Shaping a minibinder for a hemerythrin domain-containing protein

The surface this binder covers is a stretch of helices on a hemerythrin domain-containing protein from Streptomycetaceae. Small nonpolar patches lie among many charged side chains, most of them acidic. The binder, 72 residues long, meets this surface mainly with its third helix.

Target sequence: MIAELTTDHREVDELFKQFEDAPPGSEDRRRLVDALTIELVRHSVAEEEYLYPAVREHLEEGDALADKELADHARVERLLDDLQQREADDLDFDRLVLKLRTEVTAHVDDEENHLFAQLRTHVHPYVLEELGNKIR

Starting binder: SDDEEAVRQIEALEEITAETPEEFEELKRQIEALLAKAEAEGLMSRVIFRLKILLPMKTRQWKEAQAAKAAQ

Computed backbone of the complex, before any changes:
């Protein structure tokens, strides 16, 4: 589970880098935001199906931890929804993508540096492996 | 589960590239039907959002493909 989700995070990081390298206002930036949206929503579904139920079940204060991560997902969804309605040459497009990257980076850092470490301590490796198989 | 099945169906729709206007209209109907079913069944909100973004994306892809053909 943790390895699969971490791979997803690195794929998202690469897409943000490709966005920065593409010309502002370009069709490539529109396509990259579409790719980011698909990957972020697919990744968020996997977290809501498998990661956060395991957090609630196995971690002390697991409900509070999971609810915080779900609030992050809701903020990210609102940004993605706003971006869906815009062309790449819209004056707010790049600013909204920067805000998206900031929110996603903070969410990812919290998961990797806090949540995953606690899961490794409190959840048997076999359980994490089986959840990872469901994600794959 | 119903959420897992919907995800598999979404992934299949994501892989479809419409070649004709008739194929695009069929893809649109399939996405709209799956969205309506997912809402009626009360599937996970993130799965419903994944469906809501799919048709706008397929429409952009279709329009770009048609514009590219017209430029040839």

All structures and outcomes here are computer predictions, untested by experiment. Each mutant is compared with the parent, the best design up to that point.

Q: Does Val47→Ile do anything to predicted binding?

A: Yes, it strengthens it. Both side chains rest against the target's Val45 from the binder's third helix. Isoleucine's extra carbon may fill that nonpolar contact more snugly. This mutant becomes the parent.

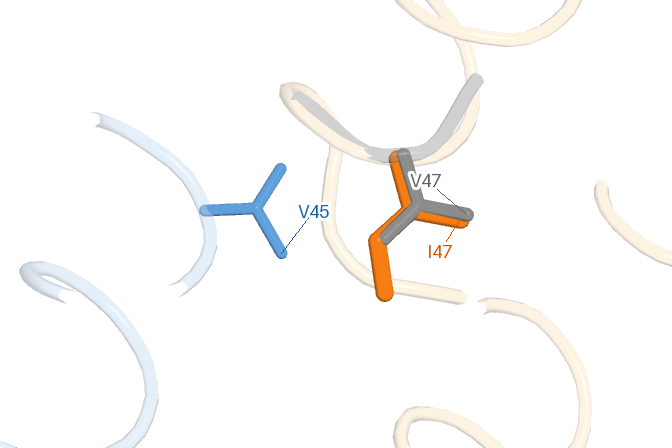
Val47→Ile beside the target's Val45, with the old side chain gray, the new one orange and target residues blue. These views use one predicted model apiece and draw its polar contacts as dashes; only those that persist from model to model count as bonds in the text.

Q: Say whether Arg60→Phe raises predicted binding.

A: It doesn't; it lowers it sharply. Late in the third helix, Arg60 forms a salt bridge with the target's Asp34 and hydrogen-bonds to its Gln84, despite lying against the like-charged Arg30. Phenylalanine can make neither bond, which probably explains why no reliable complex emerges.

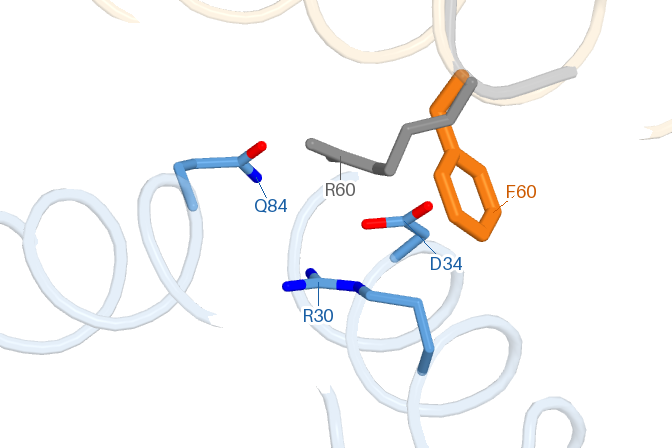
Arg60→Phe laid onto the parent's pose, with target Arg30, Asp34 and Gln84.

Q: In what direction, if any, would Glu15→Gly/Ala18→Pro move predicted binding?

A: Upward. Binder position 15, in the first helix, and position 18, in the following loop, have no lasting contact with the target before or after. Contacts therefore cannot explain the gain, and neither substitution can be credited alone. Both are carried forward.

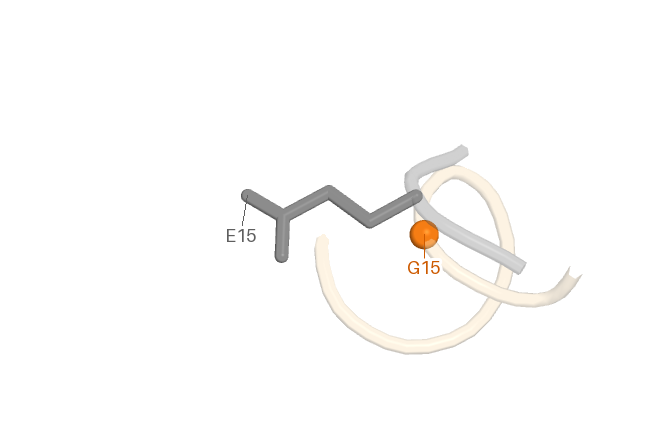
Glu15→Gly, with no target residue near enough to draw.

Q: Can Ile47→Trp be regarded as beneficial for engaging the target?

A: No, it is predicted to be highly detrimental. Isoleucine sits against the target's Val45, whereas tryptophan only grazes Val45 and Glu49. The binder's Glu4 also loses its hydrogen bond to target Tyr50, and its Arg50 leaves target Arg42. The ring seems too bulky to settle here.

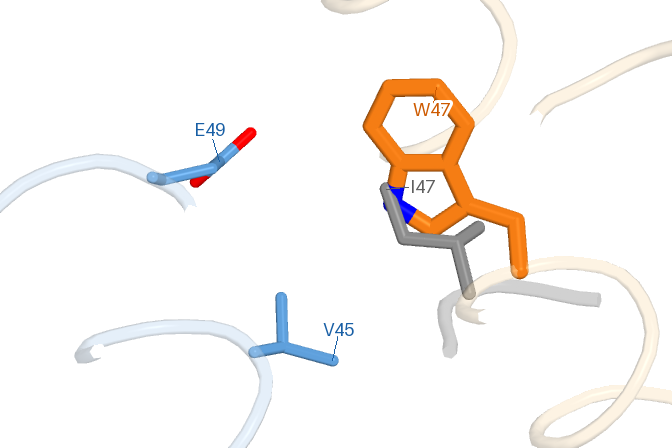
Ile47→Trp with target Val45 and Glu49.

Q: Does Arg46→Glu/Glu64→Arg have any effect on modelled binding?

A: Yes, it weakens it greatly. Early in the third helix, Arg46 forms salt bridges with the target's Glu48 and Glu77, and glutamate puts a negative charge beside both. At the helix's far end, Arg64 trades a faint touch on target Arg31 for contact with Glu27 and a salt bridge to Asp34. Repulsion at position 46 is the likelier cause, though the pair leaves this unproven.

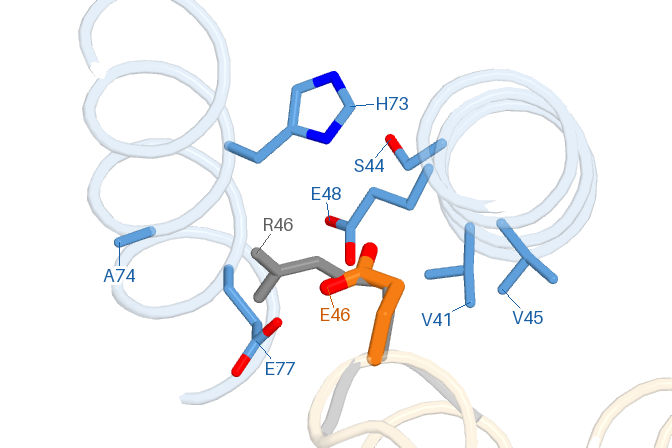
Arg46→Glu among target residues including Val45, Glu48, His73 and Glu77.

Q: Say whether Arg60→Glu improves computed binding.

A: It doesn't; binding falls steeply, and the model cannot place the binder with confidence. An acid might suit the target's Arg30, but it gives up the salt bridge to Asp34 and would repel that residue. As with phenylalanine, losing arginine's bonds to Asp34 and Gln84 appears costly.

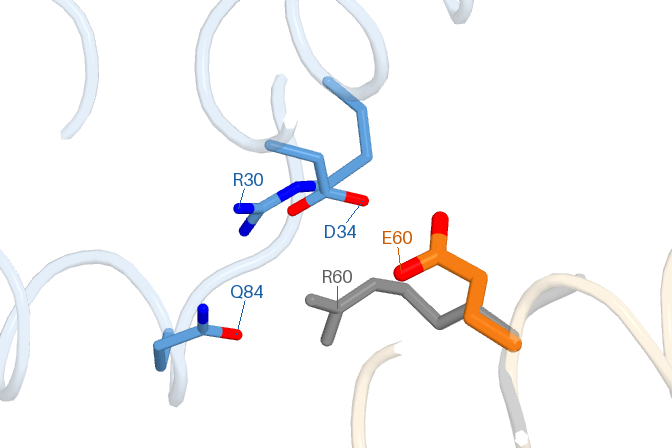
Arg60→Glu overlaid on the parent's pose, with target Arg30, Asp34 and Gln84.

Q: Which way, if at all, would Phe49→Leu/Glu64→Arg move predicted binding?

A: Far downward, with no dependable pose. The binder's Phe49, on the third helix, lies across the target's Val41, Glu77, Leu80 and Asp81, while its Glu64 hardly reaches Arg31. Leucine may cover that patch too poorly, but Arg64 could share the blame.

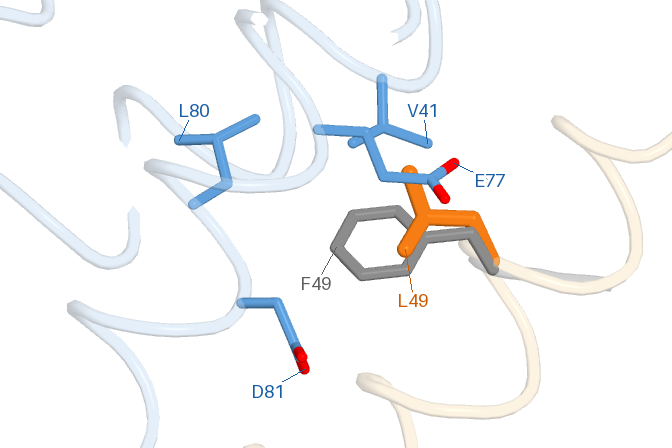
Phe49→Leu laid onto the parent's pose, with target Val41, Glu77, Leu80 and Asp81.

Q: Can Glu4→Lys/Phe49→Met be considered helpful for engaging the target?

A: No, the prediction is strongly unfavorable, and the binder's placement is uncertain. Lysine could relieve the repulsion between Glu4, in the binder's first helix, and target Glu49, but it puts the hydrogen bond to Tyr50 at risk. Methionine stays nonpolar yet lacks the flat ring of the binder's Phe49. Either loss could matter.

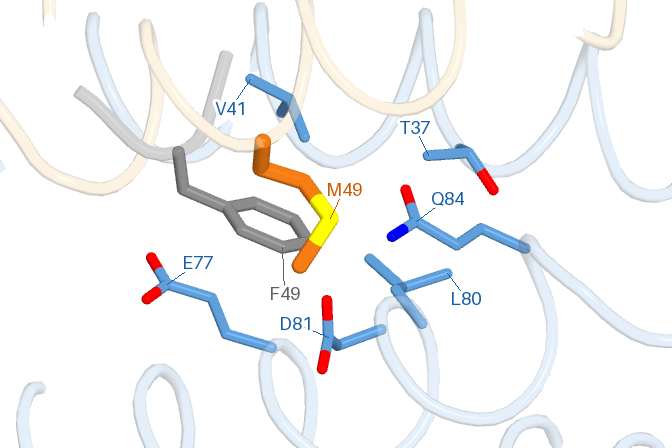
Phe49→Met with target residues including Val41, Glu77, Leu80 and Asp81.

Q: Does Ile53→Tyr do anything to predicted binding?

A: Yes, it weakens it severely. Midway along the third helix, Ile53 nestles against the target's Thr37, Val41 and Gln84. Tyrosine yields no trustworthy pose, perhaps because its long ring crowds a space suited to a compact side chain.

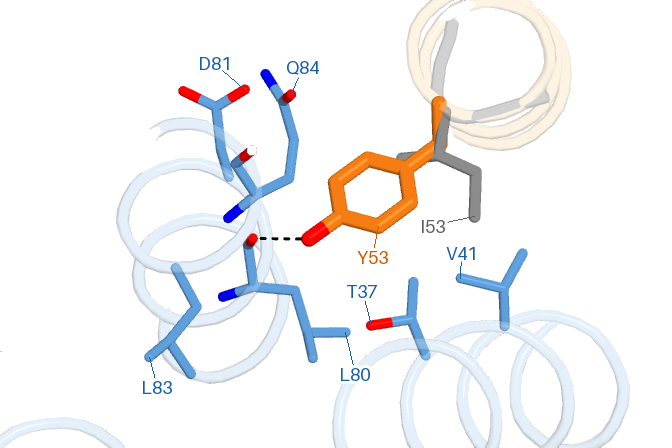
Ile53→Tyr with target residues including Thr37, Val41, Leu80 and Gln84.

Q: Say whether Phe49→His raises modelled binding.

A: It doesn't; it lowers it a great deal. Histidine still touches the target's Glu77 and hydrogen-bonds to Asp81, but lets go of Val41 and Leu80. This lone substitution suggests that a smaller, polar ring cannot replace phenylalanine's nonpolar packing, even with a new hydrogen bond.

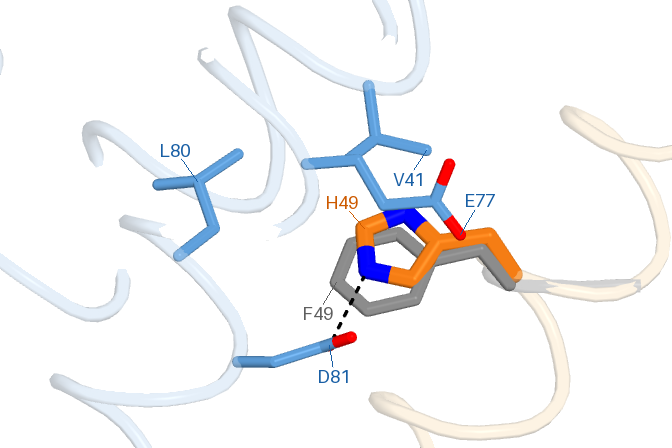
Phe49→His with target Val41, Glu77, Leu80 and Asp81.

Q: In what direction, if any, would Arg46→Asn shift computed binding?

A: Downward. Asparagine hydrogen-bonds to the target's Glu48 and the backbone of Ser44, but loses arginine's salt bridges and its contact with His73. The binder's Ile53 and Pro56 make new contacts with target Gln84, apparently without compensating. The milder drop than in the Glu46 mutant fits a site that prefers positive charge.

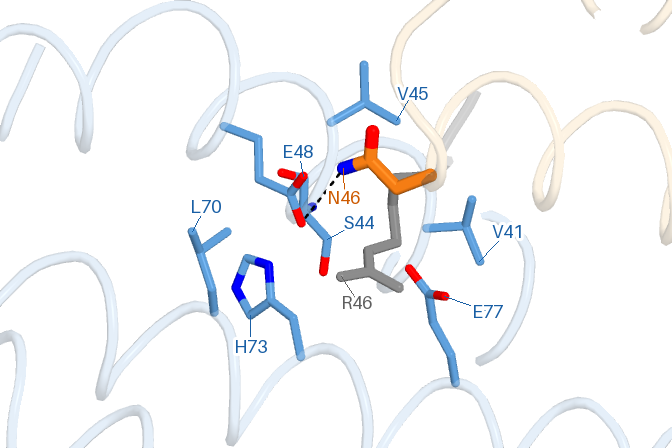
Arg46→Asn among target residues including Ser44, Glu48, His73 and Glu77.

Q: Can Ile47→Thr/Phe49→Leu be regarded as beneficial for target engagement?

A: No, it is predicted to be very harmful, and no convincing complex forms. Threonine brings a polar hydroxyl to the position facing target Val45, while leucine removes the ring covering Val41 and Leu80. Both plausibly erode nonpolar packing, but their effects cannot be separated.

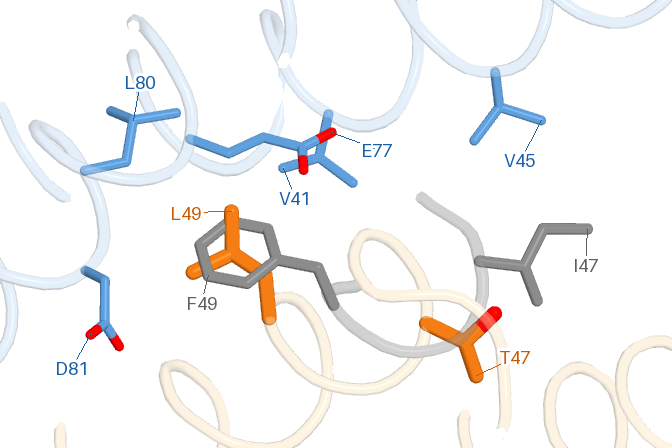
Ile47→Thr/Phe49→Leu with target Val41, Val45, Glu77, Leu80 and Asp81.

Q: Does Met57→Ile change predicted binding at all?

A: Yes, it strengthens it greatly. In the parent, this third-helix methionine touches the target's Asp34 and Ile38; isoleucine keeps both and also meets Thr37. The binder's Ile53 gains a backbone hydrogen bond to target Gln84 while leaving Val41. A stiffer, branched side chain may seat the helix better. This mutant is the new parent.

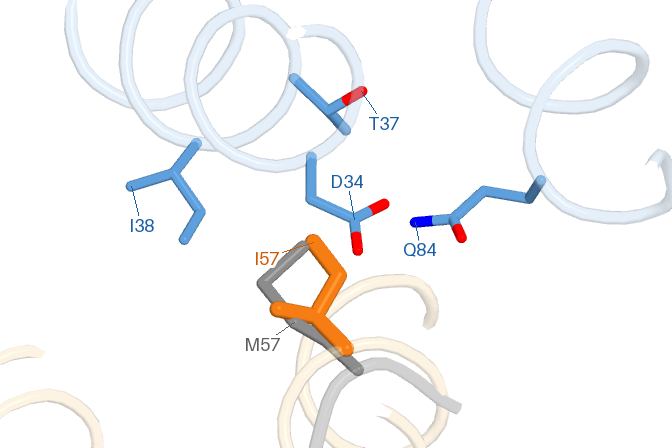
Met57→Ile with target Asp34, Thr37, Ile38 and Gln84.

Q: Say whether Glu64→Asp raises predicted binding.

A: It doesn't; binding is essentially flat. In this parent, Glu64 leans on the target's Arg31 and forms a salt bridge with it. The shorter aspartate loses the packing but keeps the bridge, and remains near target Glu27. Length seems unimportant here, and Glu64 stays.

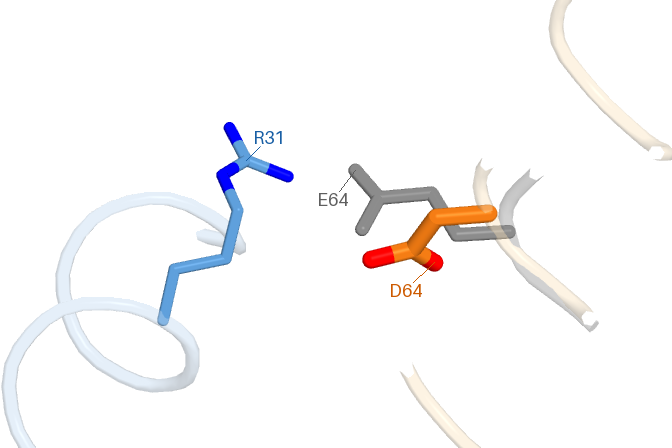
Glu64→Asp with target Arg31.

Q: Which way, if any, would Phe49→Arg move modelled binding?

A: Steeply downward. Arginine forms salt bridges with the target's Glu48 and Glu77 but abandons Val41, Leu80 and Asp81. The binder shifts, parting its Glu4 from target Tyr50 and its loop residue Met44 from Glu48. Charge pairing seems a poor trade for covering the nonpolar patch.

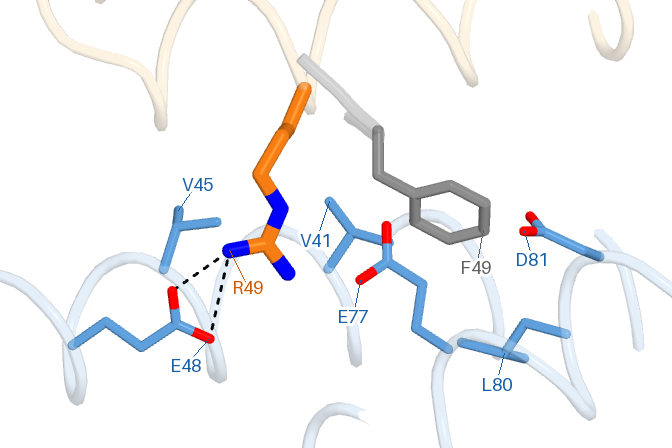
Phe49→Arg with target residues including Val41, Glu48, Glu77 and Leu80.

Q: Can Phe49→Arg/Ile57→Pro be counted as beneficial for engaging the target?

A: No, it is computed to be highly detrimental. Arg49 again pairs with the target's Glu48 and Glu77 in a shifted pose. Pro57 keeps target Asp34 and Ile38 but loses Thr37. Proline tends to disrupt helices, yet Arg49 alone already causes a large drop, so proline's share is unknown.

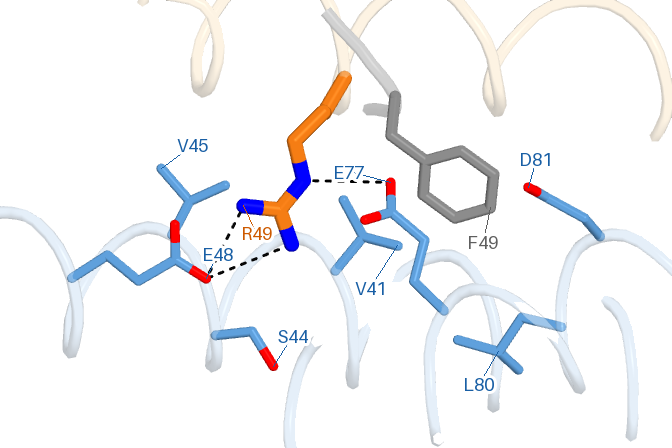
Phe49→Arg in the double mutant, with target residues including Val41, Glu48, Glu77 and Leu80.

Q: Does Arg50→Gln do anything to predicted binding?

A: Not really, it's about neutral. On the third helix, Arg50 lies against the target's Val41 and Arg42. Glutamine keeps only Val41, while the binder's Ile57 picks up target Gln84. Positive charge appears dispensable here, but with no clear gain the parent keeps Arg50.

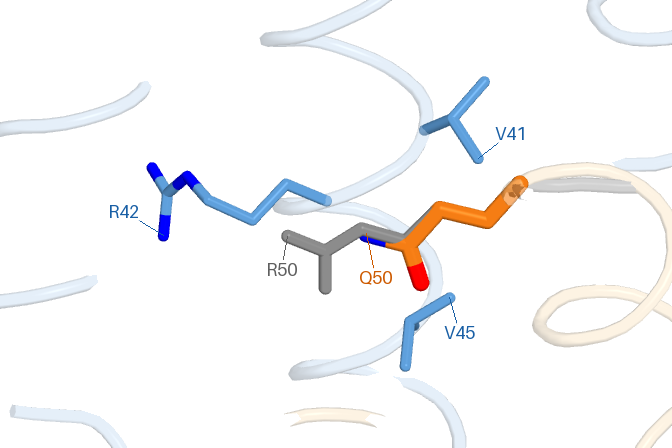
Arg50→Gln with target Val41, Arg42 and Val45.

The best design overall carries Glu15→Gly/Ala18→Pro/Val47→Ile/Met57→Ile. It has a confidently modelled interface and is predicted to bind far better than the starting binder.

Final binder: SDDEEAVRQIEALEGITPETPEEFEELKRQIEALLAKAEAEGLMSRIIFRLKILLPIKTRQWKEAQAAKAAQ

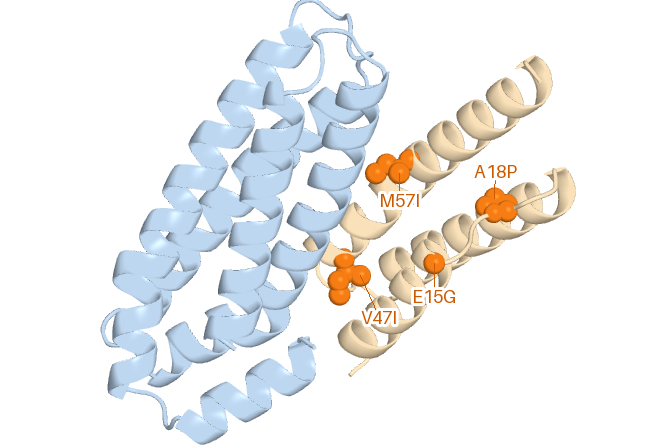
The final complex, with the target pale blue, the binder pale orange and side chains changed from the start as orange spheres.

The predictions favor a binder helix with closely fitting nonpolar side chains between two arginines. Binder Phe49 covers the target's Val41 and Leu80, and every mutant replacing it fares much worse, although leucine and methionine appear only alongside other substitutions. Isoleucine is favored at binder position 47 against target Val45, at 53 against Thr37 and Gln84, and at 57 against Asp34, Thr37 and Ile38. Binder Arg46 pairs with the target's Glu48 and Glu77, and binder Arg60 with Asp34 and Gln84.

There is some freedom at binder position 50, which accepts glutamine, and at 64, where either acid pairs with target Arg31. The predictions argue against large rings at binder positions 47 and 53, polar or charged side chains at 49, and giving up the arginine at 46 or 60.